The target is the conjugal transfer protein TraK from Pseudomonas.

Target sequence: MKTLSLRIAERVIKNEDPRSALAHRAVVVIHKKEIQEAIQRGYSLLSIWTTLREEGMVNFGYQAFSRHTRAIVKPLLDDTELNNKRCSSEHK

Starting antibody Fv, with heavy (H:) and light (L:) chains each numbered sequentially: VH: QVQLVQSGAEVKKPGASVKVSCKASGYTFTGYNMHWVRQAPGQGLEWMGRILTDYGSTKYAPRLQDRVTMTRDTSTSTVYMELSSLRSEDTAVYYCARHDFRGVDYWGQGTTVTVSS VL: DVVMTQSPLSLPVTLGQPASISCKSSQSLVSLNGYIYLNWFQQRPGQSPRRLIYWASNRDSGVPDRFSGSGSGTDFTLKISRVEAEDVGVYYCMQSLGERSTFGQGTRLEIK

Structure prediction before any mutation:
Amino acid sequence: MKTLSLRIAERVIKNEDPRSALAHRAVVVIHKKEIQEAIQRGYSLLSIWTTLREEGMVNFGYQAFSRHTRAIVKPLLDDTELNNKRCSSEHK
Amino acid sequence: QVQLVQSGAEVKKPGASVKVSCKASGYTFTGYNMHWVRQAPGQGLEWMGRILTDYGSTKYAPRLQDRVTMTRDTSTSTVYMELSSLRSEDTAVYYCARHDFRGVDYWGQGTTVTVSS
Amino acid sequence: DVVMTQSPLSLPVTLGQPASISCKSSQSLVSLNGYIYLNWFQQRPGQSPRRLIYWASNRDSGVPDRFSGSGSGTDFTLKISRVEAEDVGVYYCMQSLGERSTFGQGTRLEIK
């Protein structure tokens, strides 16, 4: 069974105008694992958006994509930065 | 309701060009991509290429890349496909088809292009 | 390019009996989230194609329950549980992975 976030995203896409912020966020949620994997490999959000856009997986502009992606992966980015800071600091 | 209405049938001579239009209505034009697919008499579907309707980026099938051009006009919600240097084997029905991230969903009615001497 | 191979290419079937159409891709059509970029289309005689199935198994709106899609990875199947006269036509699979799409050769379904 798909996760709750994926089930919500699919319901939103079925019922919402594709121009709406809700629909844009739902599309980003559907691709979340692919986006996260690419971020972890060091690709920029612009490169990720460009690839997904050219593949027809995202049908809206970069600014909307970036906002929703940062909102969805922000906790992971914050955790990664904290871990990097901790590793850079002398620990005992 | 979603509608894709294509321009009328064309008869062309070898070496000429044809430009087929596809007018979209009933949905947000720039929220979806447009694909072109052709079907020769008695044959299967051949993907020709697609255009991203918001900023006009194109990708074409390698066999057709040198002869096909796709454009769009967002003010009229219309996509165009132009095929140049026509040959008899280009005789086909040409379809526009709307694409969202789940795949192609709605098709135009088709435009018959006949290339004959 | 991803090659899509359908079988059979011709499928005579008795009214009321099941039909099964296979589609195989030269590479996996599955994303990391488990979405499968395979569509099925029906083209009735003299008509434009119509989408039946998206994401390999999701029936499109208005498509009768007798149509079902299944499969993952590279092997996919379209089934019609009980063939009706209106089901005559050609069925195509299409992959939409990456920037270019490709179609299977088509399966012609006929009533025998």

Every structure and outcome here reflects a computed view of the interface, not a laboratory measurement.

## Variant 1: L:Glu99

The first replacement is L:glutamate 99 to glutamine, in CDR-L3. The glutamate rests against target Glu54 and Glu55, close to the like charge of Glu54. One would expect this variant to bind more weakly than the template, meaning the best design so far, here the starting one.

Glutamine touches the same residues without the repulsion. That looks helpful on paper, so the contacts do not explain the loss.

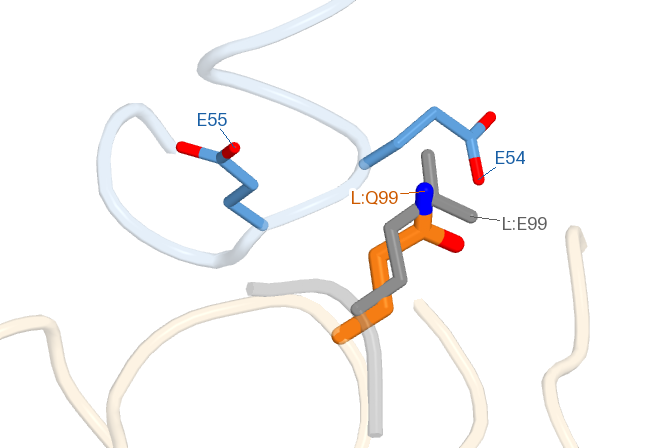
L:glutamate 99 to glutamine beside target Glu54 and Glu55, with the old side chain gray, the new one orange and target residues blue. In every panel, a dashed line is a polar contact in that particular model; the text goes by what most predictions agree on, which may be fewer bonds.

## Variant 2: L:Asn33

In CDR-L1, L:asparagine 33 to isoleucine replaces a residue that hydrogen-bonds to the backbone of target Ile30 and leans on target Lys33. The calculations indicate that this strongly disfavors complex formation.

No reliable binding pose emerges. Isoleucine's branched, nonpolar side chain cannot form a hydrogen bond, which may matter so close to the target backbone.

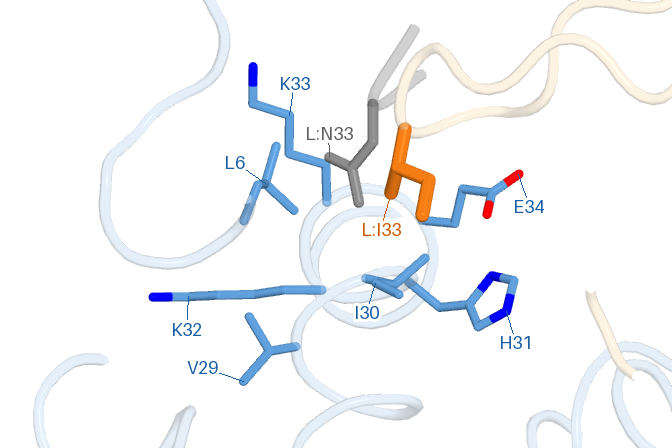
L:asparagine 33 to isoleucine, laid onto the template's pose near target Ile30, His31 and Lys33.

## Variant 3: H:Tyr55 and H:Phe101

This variant combines H:tyrosine 55 to glutamate with H:phenylalanine 101 to tyrosine. H:Tyr55, in CDR-H2, lies against target Arg53 and hydrogen-bonds to Glu54, while H:Phe101, in CDR-H3, covers target Ile13, Val27, Ile30 and Met57. Predicted affinity is sharply reduced.

The complex cannot be modelled with confidence. An acid near target Glu54 or a hydroxyl in a hydrophobic patch could each be costly, but the pair does not separate them.

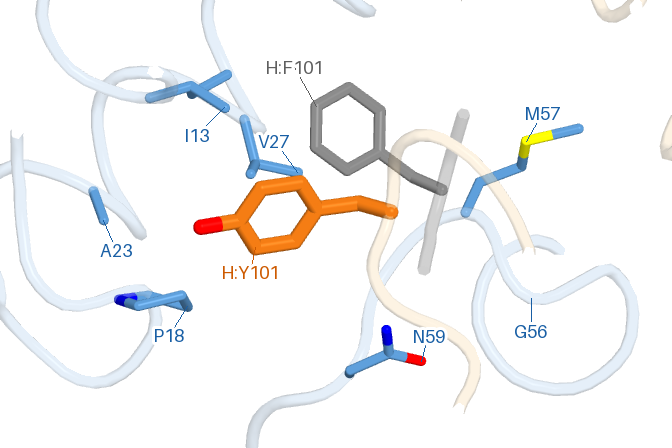
H:phenylalanine 101 to tyrosine among target Ile13, Val27 and Met57.

## Variant 4: H:Thr28 and H:Leu52

Here H:threonine 28 to tyrosine accompanies H:leucine 52 to aspartate. The threonine, in CDR-H1, touches and hydrogen-bonds to target Arg19; the leucine, in CDR-H2, rests on target Arg53 and Glu54. Modelled binding is roughly preserved, and the template stays.

H:Tyr28 lies against target Pro18 and Arg19, and H:Asp52 forms a salt bridge with target Arg53. However, hydrogen bonds disappear from H:Asn33 to target Arg53, and from H:Tyr55 and H:Ser57 to target Glu54. Gains and losses plausibly cancel.

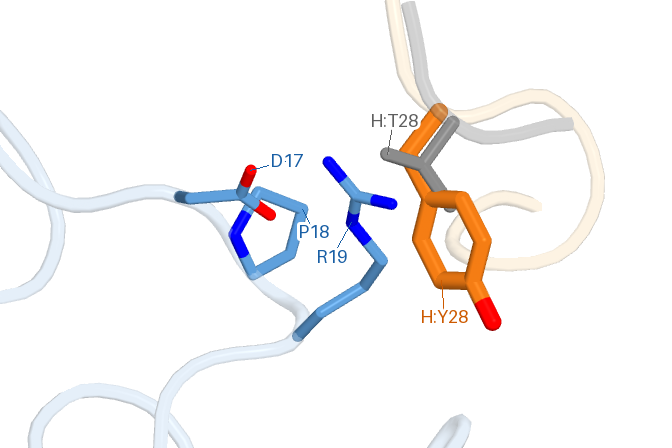
H:threonine 28 to tyrosine beside target Asp17, Pro18 and Arg19.

## Variant 5: H:Gly31

H:glycine 31 to valine adds a side chain in CDR-H1, where the glycine only grazes target Asn59. The predicted outcome is a gain of affinity, and this variant becomes the template.

Valine packs against target Pro18 and Arg19, and its backbone hydrogen-bonds to target Asn59. It probably fills unused space, and may also steady the loop, since valine allows fewer backbone conformations than glycine.

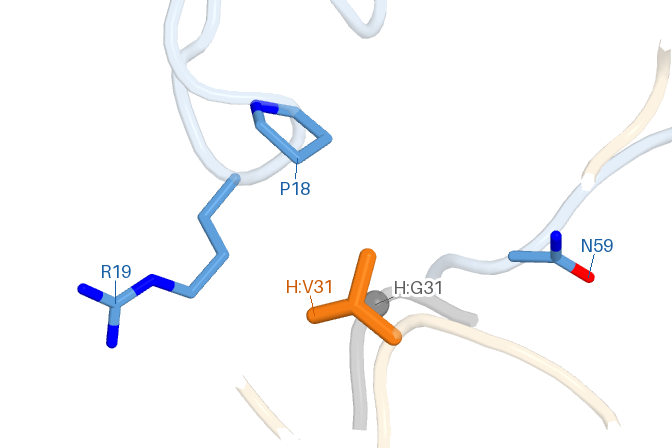
H:glycine 31 to valine with target Pro18, Arg19 and Asn59.

## Variant 6: H:Phe101

H:phenylalanine 101 to leucine exchanges the ring lying on target Ile13, Val27, Ile30 and Met57 for an aliphatic group. One would expect this variant to bind about as tightly as the template, which is retained.

Leucine contacts target Val27, Met57, Val58 and Asn59, while H:Asn33 loses its hydrogen bond to target Asn59. The patch apparently accepts a sizeable hydrophobic side chain without requiring a ring.

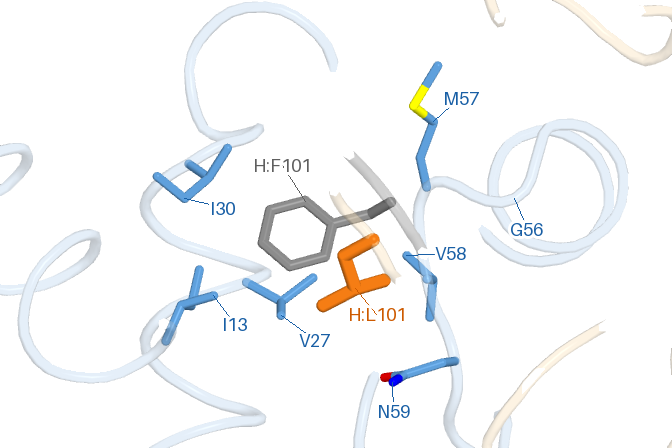
H:phenylalanine 101 to leucine among target Val27, Met57, Val58 and Asn59.

## Variant 7: H:Phe101

H:phenylalanine 101 to alanine puts a methyl group in place of the ring on that same hydrophobic patch. By calculation, complex formation is heavily disfavored.

The prediction settles on no dependable pose. Set beside leucine, this suggests that nonpolar character is insufficient: the side chain must also be large enough to reach the target.

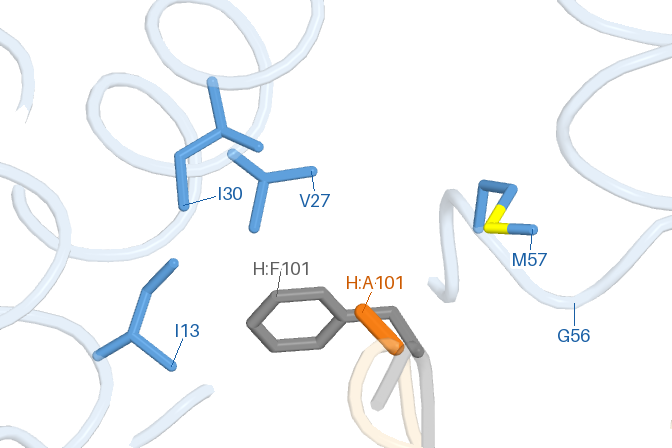
H:phenylalanine 101 to alanine with target Ile13, Val27, Ile30 and Met57.

## Variant 8: H:Ser57

H:serine 57 to glutamine lengthens a CDR-H2 residue that hydrogen-bonds to target Glu54. Computed affinity is reduced.

Glutamine keeps that bond and packs against the glutamate, and new hydrogen bonds appear elsewhere, to target Gly56 and Glu34. Yet H:Arg50 loses its salt bridge to target Glu54. The longer side chain may disturb a pairing worth more than the additions.

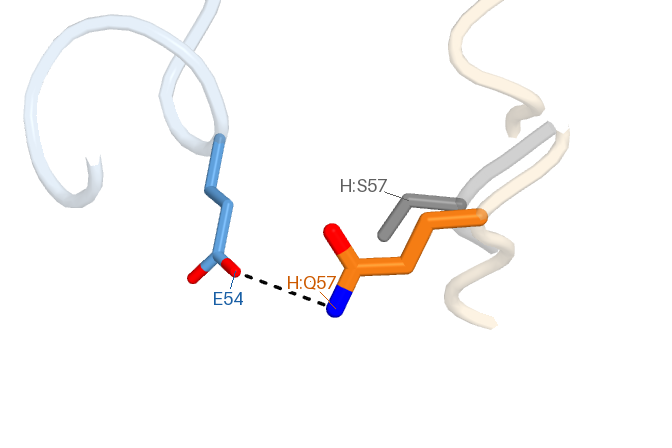
H:serine 57 to glutamine next to target Glu54.

## Variant 9: L:Tyr37

L:tyrosine 37 to methionine changes a CDR-L1 residue that sits against target Met57. In this variant, predicted binding is greatly diminished.

There is no trustworthy pose to inspect. A flexible methionine may fail to reproduce the broad, rigid surface of the ring, or the support it could give neighbouring loops.

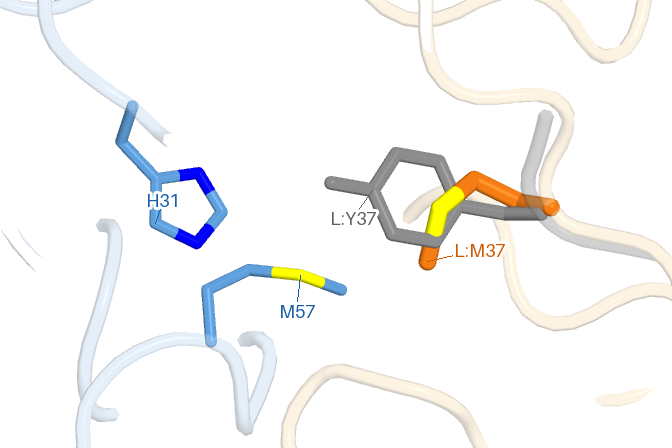
L:tyrosine 37 to methionine near target His31 and Met57.

## Variant 10: H:Phe101

H:phenylalanine 101 to arginine returns to the residue covering target Ile13, Val27, Ile30 and Met57. The prediction is a large loss of affinity.

Again the binder cannot be placed reliably. Arginine has ample size, but burying its charge among nonpolar residues would mean shedding water with little in return.

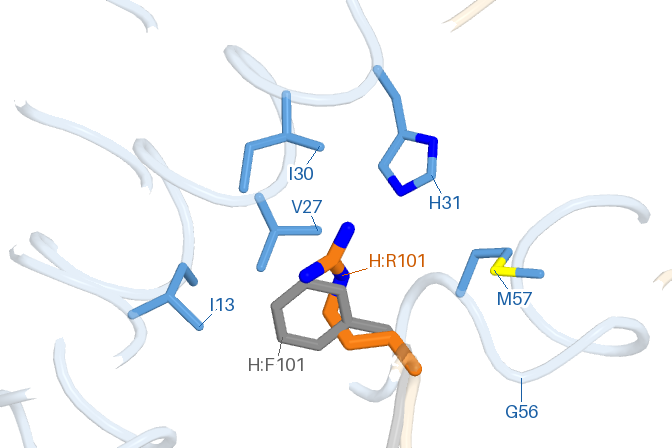
H:phenylalanine 101 to arginine among target Ile13, Val27, Ile30 and Met57.

## Variant 11: L:Trp55

In CDR-L2, L:tryptophan 55 to histidine alters the ring that rests on target Glu10. One would expect much weaker binding than with the template.

Histidine makes no lasting contact with the target. L:Tyr35 also parts from target Leu6, although L:Asn33 gains contact with target His31. The smaller ring probably cannot span the gap that tryptophan fills.

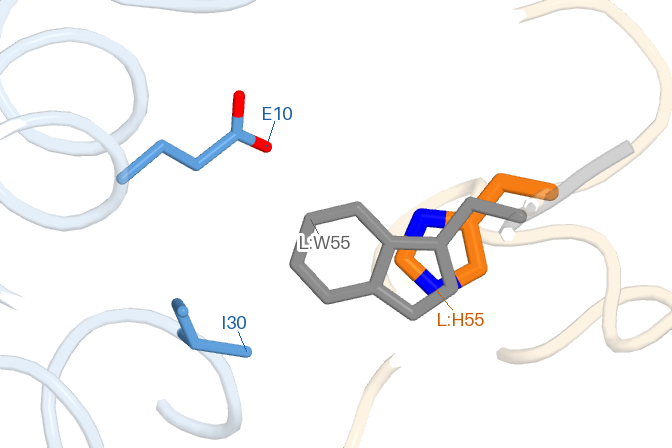
L:tryptophan 55 to histidine with target Glu10 and Ile30.

## Variant 12: H:Asn33

H:asparagine 33 to histidine replaces a CDR-H1 residue that hydrogen-bonds to target Arg53 and Asn59. The calculations indicate that this disfavors complex formation.

Histidine keeps those bonds, packs on target Arg53 and bonds to its backbone. Elsewhere, H:Arg102 and L:Trp55 gain contacts, but H:Val31 leaves target Pro18 and H:Phe101 leaves target Ile30. Accommodating the ring may shift neighbours from better positions.

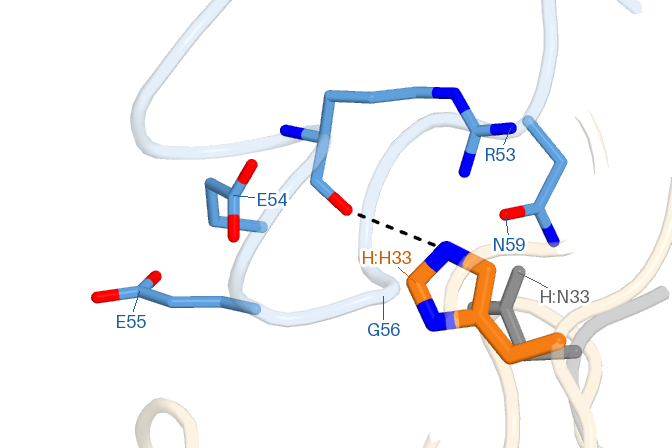
H:asparagine 33 to histidine beside target Arg53, Glu54 and Asn59.

## Variant 13: L:Ser31

L:serine 31 to lysine places a positive charge in CDR-L1, where the serine just brushes target Glu34. Predicted affinity is improved, and the lysine joins H:Val31 in the template.

L:Lys31 lies along target Glu34 and forms a salt bridge with target Glu55. Reaching these acids seems to outweigh the packing lost between L:Asn33 and target Lys33, and between L:Tyr35 and target Leu6.

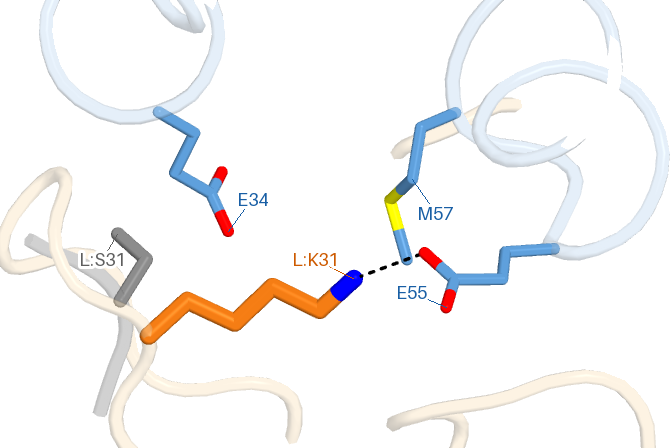
L:serine 31 to lysine with target Glu34, Glu55 and Met57.

## Variant 14: H:Ser57 and L:Asn33

H:serine 57 to threonine is paired with L:asparagine 33 to serine. The old residues hydrogen-bond to target Glu54 and the backbone of target Ile30, respectively. Modelled binding is essentially preserved, and neither replacement is carried forward.

H:Thr57 hardly reaches target Glu54, and H:Tyr55 loses its bond there while gaining contact with target Trp49. L:Ser33 keeps the backbone bond and adds others, to target Glu34 and the backbone of target Lys33. Light-chain gains may offset heavy-chain losses.

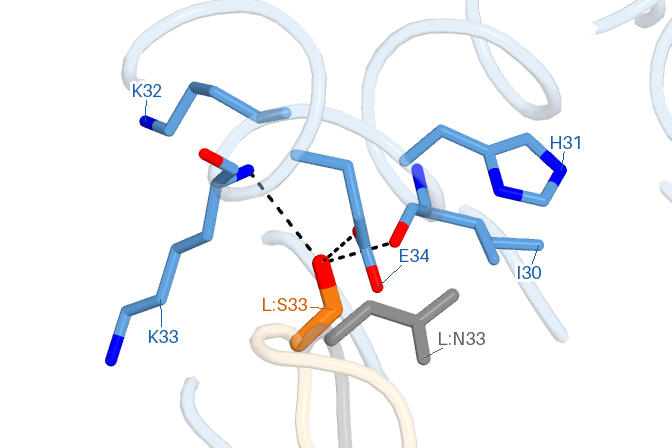
L:asparagine 33 to serine beside target Ile30, Lys33 and Glu34.

## Variant 15: L:Asn33

L:asparagine 33 to lysine again changes the partner of the target Ile30 backbone. The predicted outcome is a steep loss of affinity.

The lysine loses that hydrogen bond and only skims target Lys33, a like charge. Together with isoleucine and serine, it suggests that this position suits a small polar residue able to bond to the target backbone.

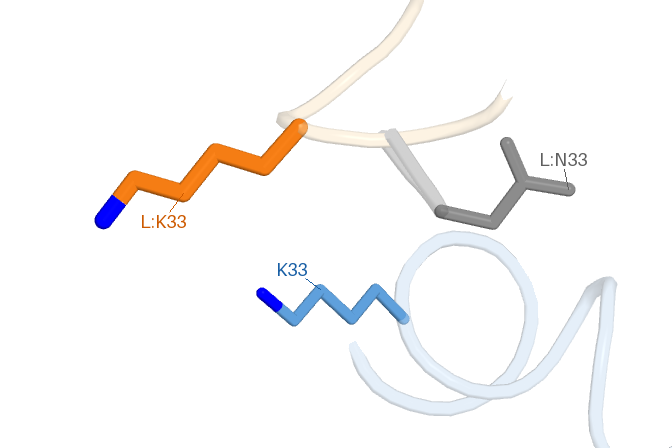
L:asparagine 33 to lysine near target Lys33, with the template laid onto the variant's pose.

## Variant 16: H:Arg50

H:arginine 50 to tyrosine replaces a CDR-H2 residue that holds target Glu54 by a salt bridge and a hydrogen bond to its backbone. One would expect this variant to bind more weakly than the template.

Tyrosine retains the backbone bond but cannot supply the charge, and several nearby contacts rearrange. As in variant 8, the decline accompanies loss of this salt bridge, strengthening the inference that it matters.

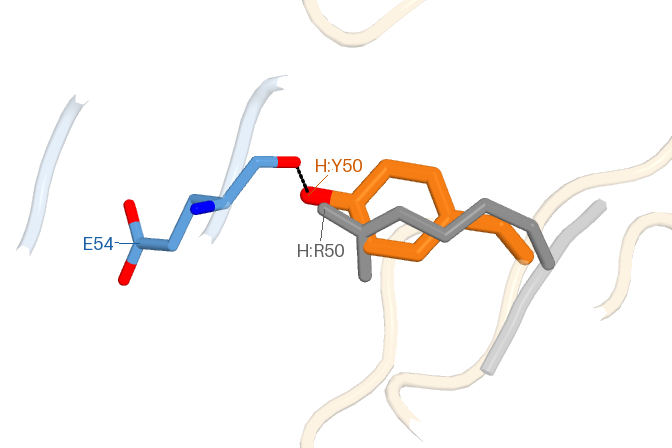
H:arginine 50 to tyrosine next to target Glu54.

## Variant 17: H:His99 and H:Phe101

Within CDR-H3, H:histidine 99 to glutamine comes with H:phenylalanine 101 to leucine. The histidine scarcely meets target Asn59, and the phenylalanine covers target Ile13, Val27, Ile30 and Met57. The calculations indicate that the pair favors complex formation, and both enter the template.

H:Gln99 lightly touches target Glu55 and Gly56, while H:Leu101 contacts target Ile13, Met57, Val58 and Asn59. L:Lys31 gains a salt bridge to target Glu34 and H:Val31 packs against target Asn59, though other CDR-H1 contacts are lost. Leucine alone is about neutral on an earlier template, so the benefit may lie in how the replacements resettle the interface together.

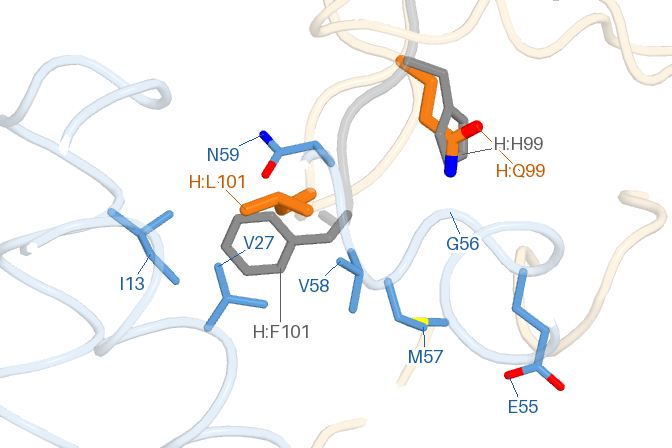
H:histidine 99 to glutamine and H:phenylalanine 101 to leucine with target Ile13, Glu55, Met57 and Asn59.

## Variant 18: L:Glu99

L:glutamate 99 to proline removes the acid lying against target Glu54 and Glu55. Predicted affinity is about unchanged, so the template keeps glutamate.

Proline makes only glancing contact with those residues, which suggests that the acid is dispensable. The contacts leave unexplained why proline is tolerated when glutamine, on the starting template, is not.

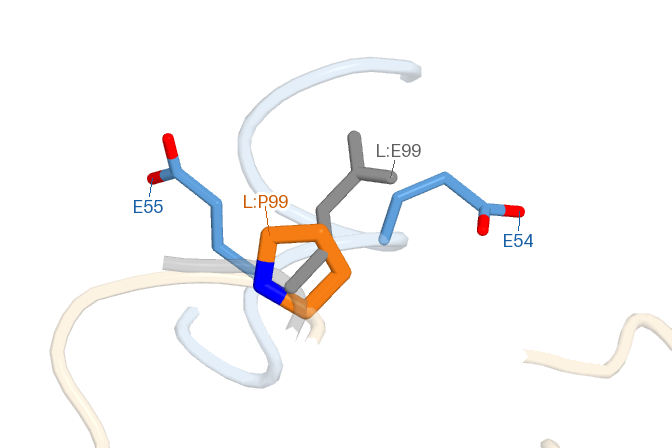
L:glutamate 99 to proline beside target Glu54 and Glu55.

## The resulting design

The best design overall is variant 17, carrying H:Val31, H:Gln99, H:Leu101 and L:Lys31. Its interface is modelled with confidence, and its predicted binding is far better than that of the starting antibody.

Final sequence: VH: QVQLVQSGAEVKKPGASVKVSCKASGYTFTVYNMHWVRQAPGQGLEWMGRILTDYGSTKYAPRLQDRVTMTRDTSTSTVYMELSSLRSEDTAVYYCARQDLRGVDYWGQGTTVTVSS VL: DVVMTQSPLSLPVTLGQPASISCKSSQSLVKLNGYIYLNWFQQRPGQSPRRLIYWASNRDSGVPDRFSGSGSGTDFTLKISRVEAEDVGVYYCMQSLGERSTFGQGTRLEIK

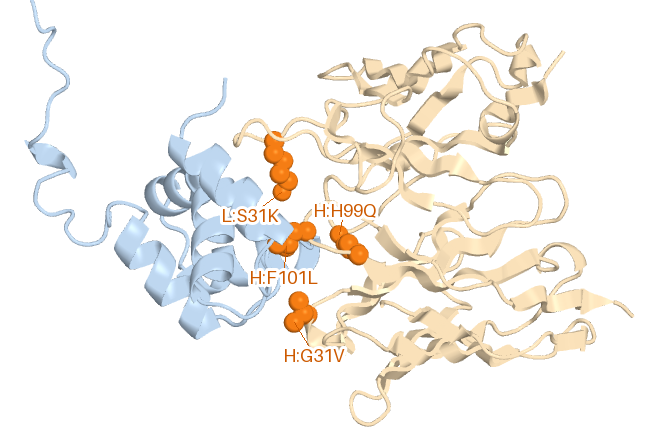
The whole final complex, with the target pale blue, the binder pale orange and side chains that differ from the start as orange spheres.

## What TraK wants from a binder

The predictions favor a substantial nonpolar side chain, leucine or phenylalanine, at H:101 against the patch around target Ile13 and Met57, with leucine faring best alongside H:Gln99. They also favor keeping the large rings of L:Tyr37 on target Met57 and L:Trp55 on target Glu10, and placing valine at H:31 against target Pro18 and Arg19.

Around these contacts, they favor positive charges facing the target's acids: H:Arg50 at target Glu54, and L:Lys31 at target Glu34 and Glu55. Compact polar residues are preferred at L:33 beside the target Ile30 backbone, at H:33 by target Arg53 and at H:57 by target Glu54.

The predictions argue against bulkier residues at those polar sites, alanine or arginine at H:101, and glutamine at L:99. Added contacts appear to help only when they outweigh what the replacement disturbs elsewhere.